Side-chain replacements in a nanobody against a Catenibacterium DUF2599 domain-containing protein

Target sequence: MDMLKASIKTYTYNEYFKSVKWITRKGVVSLSITPTSKLYGRTYNNANVLAVHAATAWSLLYKKHKSSSKWKNTASLEAQFNCHVIFAGPNKTPWNIEPHRTETNWAIVVKNFCNP

Starting nanobody: QVQLQESGGGLVQAGGSLRLSCAASGNTDSILLVGWYRQAPGKERELVASIAINGNTMYADSVKGRFTISRDNAKNTVYLQMNSLKPEDTAVYYCAALVNPSFRRPGLGDKDMDYWGQGTQVTVSS

Predicted structure:
């Protein structure tokens, strides 16, 4: 059990995400995510608190978008999303996650700028 | 600042098991990921396993299915359970922590980690 998770007040979809749009660039489909500061590590100064918010935001994102015909390779999309939370943060937005990618090895995902 | 201390290394016969511990102190709330690395004599230090704050794990192909990384946040300790050990696993094992990630040059390699432990020797006899 994660007692910290149980005690943290989490937010709604619109409080975590300013914009989430399907886009296509040169034939590549992406879910283009613009987060709010509620998904930035520096907002909390505690990596465990960030992890709770990231997990909650991922669940909300998944629930809202999983039925799209464009959604596939959920494990890779989750790896891409979490990579952006940890490595990109506010320094590179929007966070683009790409359903055609299948890679889930985190070292590979990270090395490829969260889009393996 | 973060300090890391490995323990649990030693001599073990092939087929045996060891559990390594990486205890963190200092500004532990800043740690985003912990990795285990190993360096055999004359070889480069290589990533063995990592665990990120979000629970994501990664394993080198050479240890997949034999090694398990886990985290106990209450103790600020990351573990590496090493089963079915082979002589090829003989190395100094280091833990390392990522605190300041870079999107300009992202990675989980030797040069990307911010803090390192002093290492613990694992020797697997045939």
């Amino acid at each position: 059990m994660d007692m910290l998770k149980a005690s943290i007040k989490t937010y709604t979809y619109n409080e975590y995400f300013k914009s989430v749009k399907w886009i296509t660039r040169k034939g590549v489909v992406s879910l283009s995510i613009t987060p709010t500061s509620k998904l930035y590590g520096r907002t909390y100064n505690n990596a465990n608190v960030l992890a709770v918010h990231a997990a909650t935001a991922w669940s909300l994102l998944y629930k809202k978008h999983k039925s799209s015909s464009k959604w596939k390779n959920t494990a890779s999309l989750e790896a891409q999303f979490n990579c952006h939370v940890i490595f990109a943060g506010p320094n590179k937005t929007p966070w683009n996650i790409e359903p055609h990618r299948t890679e889930t090895n985190w070292a590979i995902v990270v090395k490829n700028f969260c889009n393996p | 600042q973060v300090q890391l201390q490995e323990s649990g290394g030693g001599l073990v016969q092939a087929g045996g098991s060891l559990r390594l511990s990486c205890a963190a102190s200092g500004n532990t709330d800043s740690i985003l990921l912990v990795g285990w690395y190993r360096q055999a004599p004359g070889k480069e230090r290589e990533l063995v396993a990592s665990i990120a704050i979000n629970g994501n794990t990664m394993y080198a192909d050479s240890v997949k299915g034999r090694f398990t990384i886990s985290r106990d946040n209450a103790k600020n300790t990351v573990y590496l359970q090493m089963n079915s050990l082979k002589p090829e696993d003989t190395a100094v094992y280091y833990c390392a922590a990522l605190v300041n990630p870079s999107f300009r040059r992202p990675g989980l390699g030797d040069k990307d980690m911010d803090y390192w432990g002093q290492g613990t020797q694992v020797t697997v006899s045939s």

The site is mostly helical. The nanobody's CDR1 and CDR2 lie against target residues N46, A47, A51, N82, I86 and W106, while CDR3 covers the patch around target F87, V110 and F113. Numbering runs sequentially along each chain rather than by an antibody scheme. All structures and outcomes here are computed, not measured in an assay. Each trial modifies the reference, meaning the best design so far, and is judged against it.

1. N54D replaces a CDR2 asparagine that rests against target N82. The predicted effect on affinity is strongly detrimental. The variant has no reliable placement on the target, perhaps because a carboxylate here would have to shed water with no positive partner to compensate.

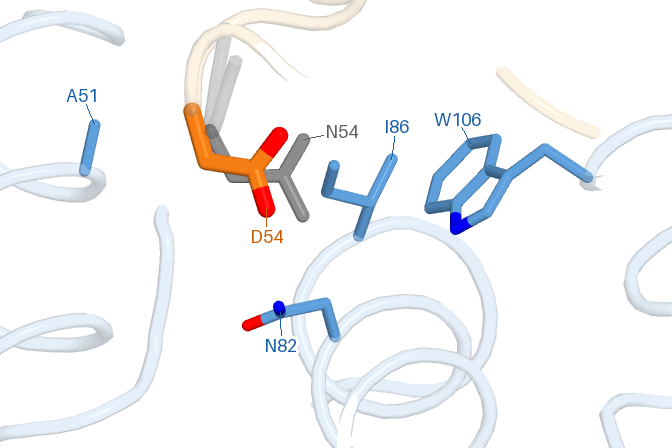
N54D laid onto the reference pose, with the old side chain gray, the new one orange and target A51, N82, I86 and W106 blue. Throughout, dashed lines are the polar contacts of just the one model drawn; the text goes by what most predictions agree on, which may be fewer bonds.

2. L32Y replaces a CDR1 leucine that touches target I86. Introduced into this binder, it is a predicted improvement for binding and is carried forward. Y32 keeps I86 and adds target A47 and L50, so the larger ring probably covers more nonpolar surface. Elsewhere, binder F103 gains a backbone hydrogen bond with target F87, and binder P101 and P106 gain packing, while binder L33 loses its hold on target W106.

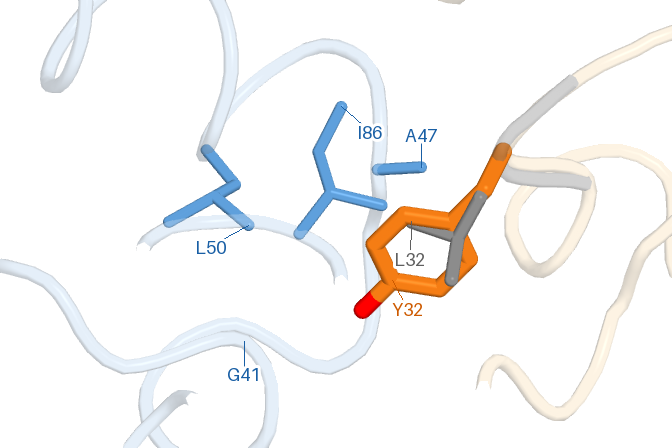
L32Y beside target A47, L50 and I86.

3. L33I and N54L come together, at a leucine that grazes target W106 and the asparagine against target N82. The variant's affinity is estimated to be higher than that of the reference, and both replacements are kept. I33 meets target F87, L54 lies among target A51, A54, N82, V85 and I86, and binder N56 gains a hydrogen bond to N82. Filling that largely nonpolar hollow is a plausible cause, though neither replacement is isolated.

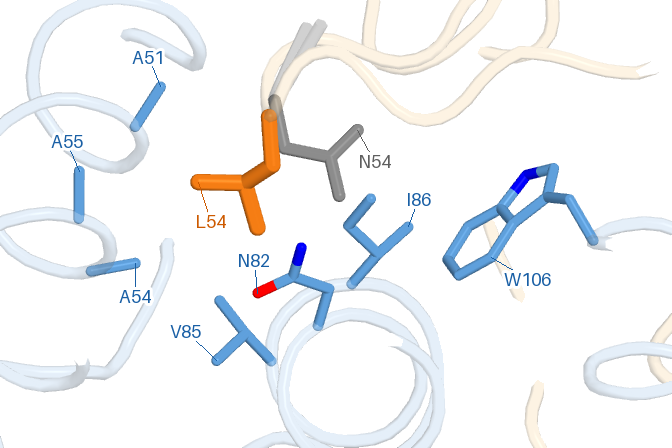
N54L among target A51, A54, N82, V85 and I86.

4. I33V shortens the side chain touching target F87. Its computed effect on binding, judged against the reference, is neutral, and I33 stays. V33 touches target W106 instead, apparently trading one aromatic neighbour for another of similar worth.

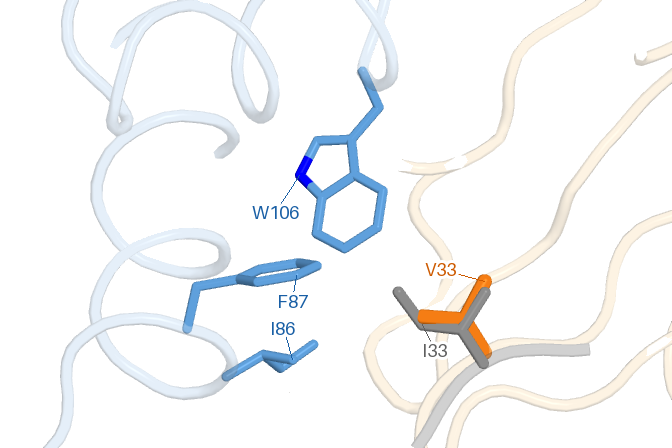
I33V near target I86, F87 and W106.

5. Y32F removes the hydroxyl from the ring on target A47, L50 and I86, while I53L moves the branch point of a CDR2 side chain on A47, A51 and I86. Engineered into the reference, the pair is predicted to loosen binding greatly. Both residues keep their partners, and binder I33 even adds target W106, so the contacts do not explain the loss or show which replacement causes it.

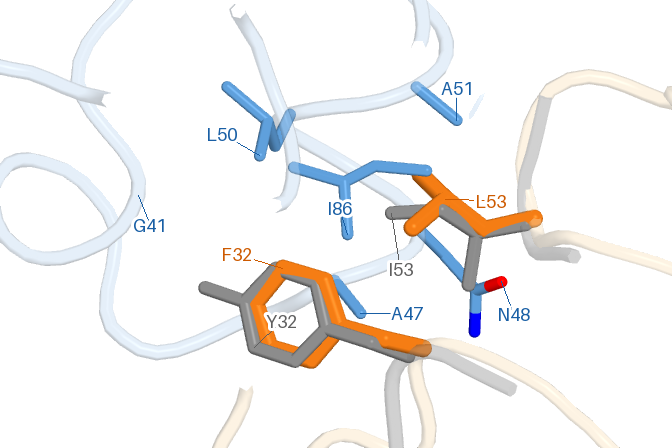
Y32F and I53L with target A47, L50, A51 and I86.

6. S102Y and R104Y replace CDR3 residues that only brush target F87 and F113, respectively. The expected effect on affinity is strongly detrimental. Neither tyrosine makes substantial contact, and binder F103, between them, loses its backbone hydrogen bond with target F87 and its packing against target A88 and K92. The new neighbours may distort the loop that seats F103.

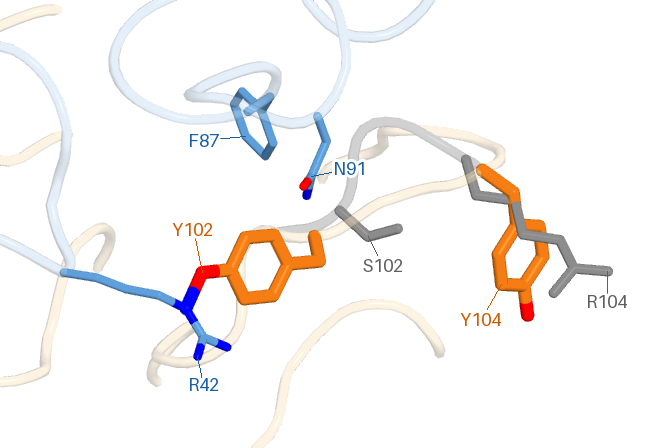
S102Y and R104Y near target R42, F87 and N91.

7. L54F enlarges the leucine surrounded by target A51, A54, N82, V85 and I86. In this binder it is a predicted setback for binding. The ring touches the same residues, which suggests that the hollow suits a branched aliphatic chain better than a larger, flat one.

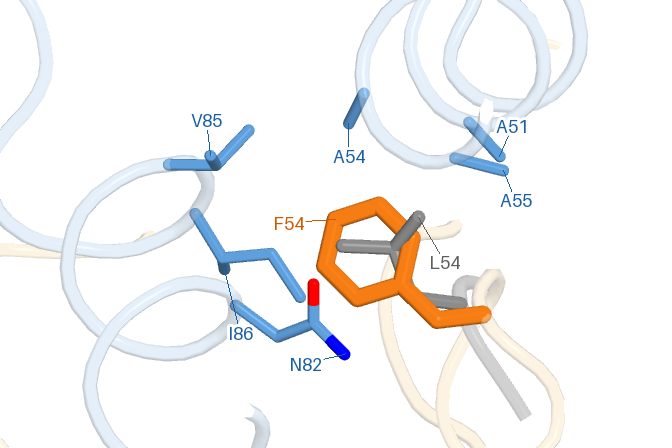
L54F among target A51, A54, N82, V85 and I86.

8. S50T adds a methyl group to a CDR2 serine at the fringe of target W106. The variant's affinity is estimated to be close to that of the reference, and serine stays. T50 makes no consistent target contact, so this small change probably goes unnoticed at the interface.

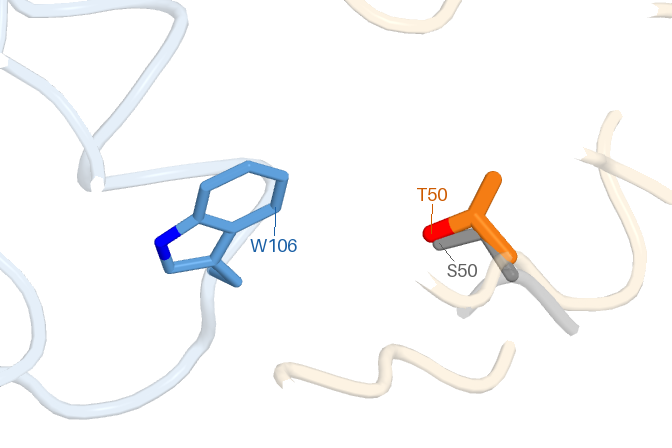
S50T near target W106.

9. N56D replaces the CDR2 amide that hydrogen-bonds to target N82 and lies against it and target W106. The modelled effect on binding is a large reduction, and no dependable complex emerges. Aspartate has nearly the same shape, but its side chain is charged and cannot donate a hydrogen bond. Either difference could matter here.

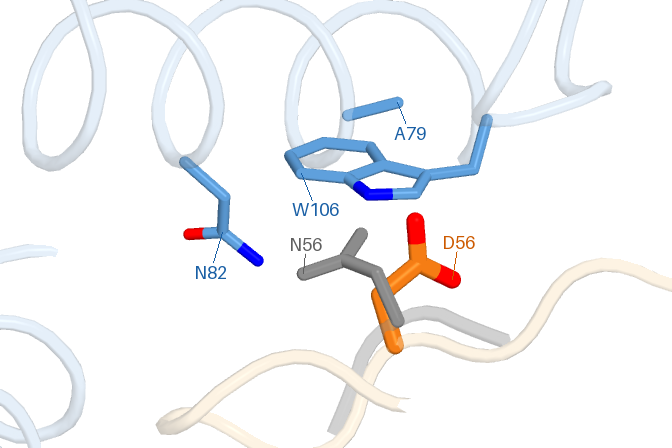
N56D laid onto the reference pose, with target A79, N82 and W106.

10. S30D changes a CDR1 serine that skims target A47, and Y32H changes the ring on target A47, L50 and I86. Built into the reference, the pair is predicted to preserve binding, and it is not adopted. D30 remains peripheral, while H32 keeps A47 and I86 but loses L50. A smaller aromatic ring may suffice, unless the two effects offset each other.

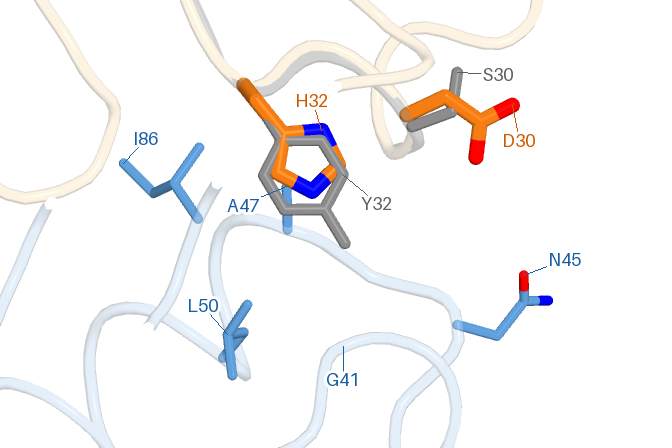
S30D and Y32H with target N45, A47, L50 and I86.

11. S30P puts proline at that same lightly contacting position, and P106Y replaces a CDR3 proline lying on target F87, V110 and F113. The computed effect on affinity is severely detrimental. The variant cannot be placed with confidence. Proline restricts the backbone, so adding one or removing one could reshape either loop, and tyrosine may also be too large for its site.

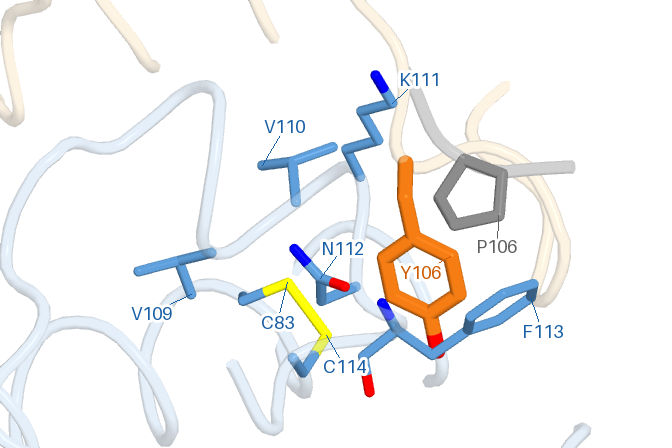
P106Y laid onto the reference pose, with target V110, F113 and C114.

12. S50W enlarges the serine at the edge of target W106, and M58L replaces a CDR2 methionine on target A107. Introduced together, they are an expected setback for binding. W50 reaches W106 and A107, and L58 keeps A107. Binder I33 and L108 also gain contacts, but binder I53 loses target I86. The indole may shift CDR2, although the pair leaves the cause open.

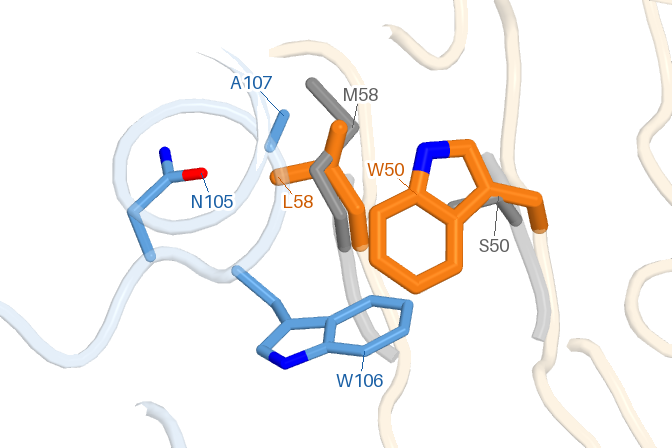
S50W and M58L beside target N105, W106 and A107.

13. S102K changes the serine that grazes target F87, and L108F changes a CDR3 leucine on target W106 and A107. Affinity is estimated to be about that of the reference, and neither is kept. K102 stays marginal, and F108 adds target V110 without evident benefit, suggesting some latitude at both positions.

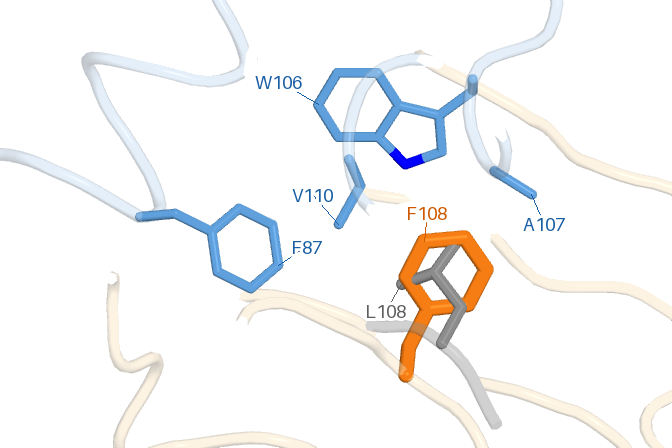
L108F with target F87, W106, A107 and V110.

14. S102G removes the side chain of that serine, which has only a glancing contact with target F87. Judged against the reference, the predicted effect on binding is a large reduction. Binder F103 loses both its backbone hydrogen bond and its packing with F87, and binder I53 loses target I86. Glycine's flexibility probably unsettles the loop, so a residue can matter while hardly touching the target.

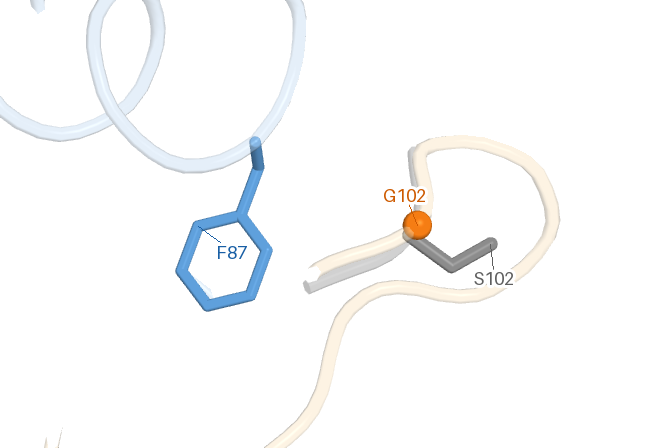
S102G next to target F87.

15. L54R replaces the leucine among target A51, A54, N82, V85 and I86, while F103Y adds a hydroxyl to the ring among target F87, A88, K92, F113 and C114. Engineered into the reference, they are expected to loosen binding sharply. No trustworthy bound arrangement results. A charge in the hollow at binder position 54 is a reasonable suspect, given N54D, but burying the hydroxyl could also be costly.

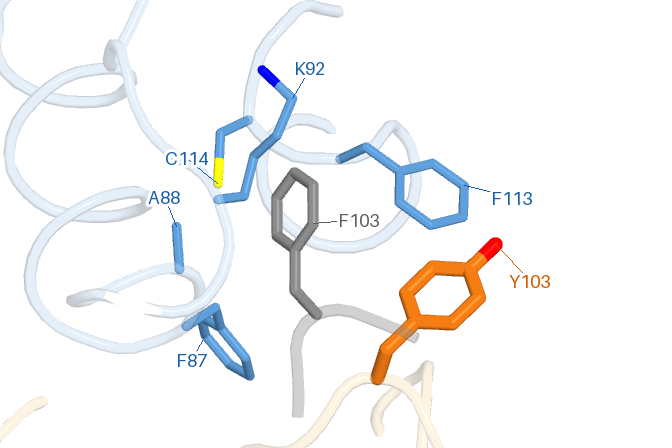
F103Y laid onto the reference pose, with target F87, A88, K92, F113 and C114.

16. M58G removes the side chain on target A107, and F103W enlarges the ring among target F87, A88, K92, F113 and C114. The predicted effect on affinity is beneficial, and both enter the reference. W103 keeps those partners and the backbone hydrogen bond, while G58 makes little contact. Binder D29 gains a hydrogen bond to target N48, binder I33 adds target W106, binder I53 trades target I86 for N48, and binder L54 loses target V85. The indole may fill its pocket better, or losing methionine may let CDR2 resettle.

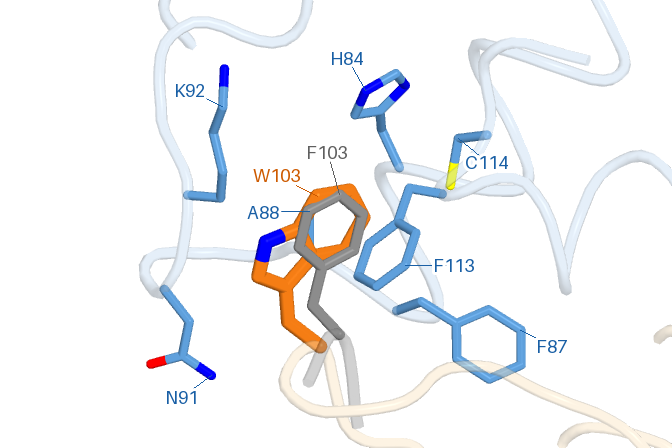
F103W among target F87, A88, K92, F113 and C114.

17. I33W enlarges the isoleucine touching target F87 and W106, and S102T branches the serine at the edge of F87. Introduced into this binder, the pair is a large predicted setback for binding. W33 keeps only W106, T102 remains marginal, and binder L108 adds target V110. The indole may fit poorly between the target's two rings, or threonine may disturb CDR3.

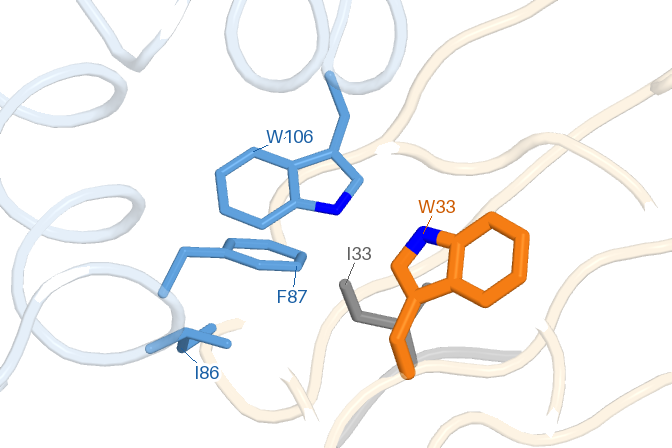
I33W with target I86, F87 and W106.

The best design overall comes from trial 16. It carries L32Y, L33I, N54L, M58G and F103W, has a confidently modelled interface, and is predicted to bind far better than the starting nanobody.

Final sequence: QVQLQESGGGLVQAGGSLRLSCAASGNTDSIYIVGWYRQAPGKERELVASIAILGNTGYADSVKGRFTISRDNAKNTVYLQMNSLKPEDTAVYYCAALVNPSWRRPGLGDKDMDYWGQGTQVTVSS

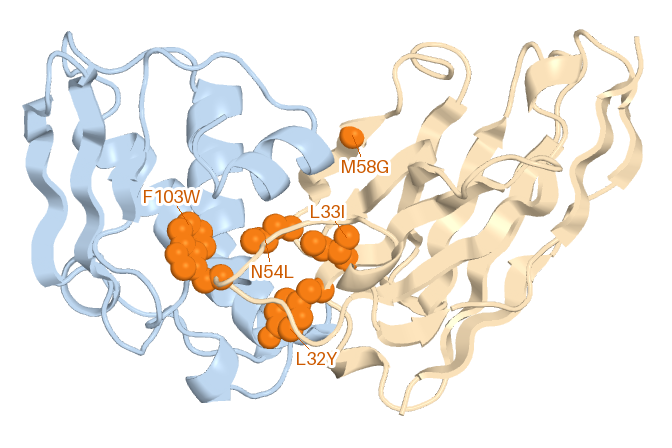
The final complex, with the target pale blue, the binder pale orange and the side chains that differ from the start as orange spheres.

Against this target, the predictions favor nonpolar side chains matched in size to the surface around target I86, F87 and W106. In the binder, that means an aromatic ring such as tyrosine at 32, isoleucine or valine at 33, and leucine rather than phenylalanine at 54, with I53 retained. In CDR3, they favor a large aromatic at 103, with tryptophan doing best alongside G58, while binder L98, P101, P106 and L108 cover the surrounding surface.

The favored design also holds specific hydrogen bonds. Binder D29 bonds to target N46, A47 and N48, and the neutral amide of binder N56 to target N82. The backbones of binder T57, Y59 and W103 bond to target W106, N105 and F87, respectively.

The predictions argue against aspartate at binder positions 54 and 56 and glycine at 102. Less certainly, because these were tested only in pairs, they disfavor arginine at 54, tryptophan at 33 or 50, tyrosines flanking 103, Y32F with I53L, and S30P with P106Y. Added contacts alone do not ensure better predicted binding, and preserving the shape of CDR3 appears to matter at least as much.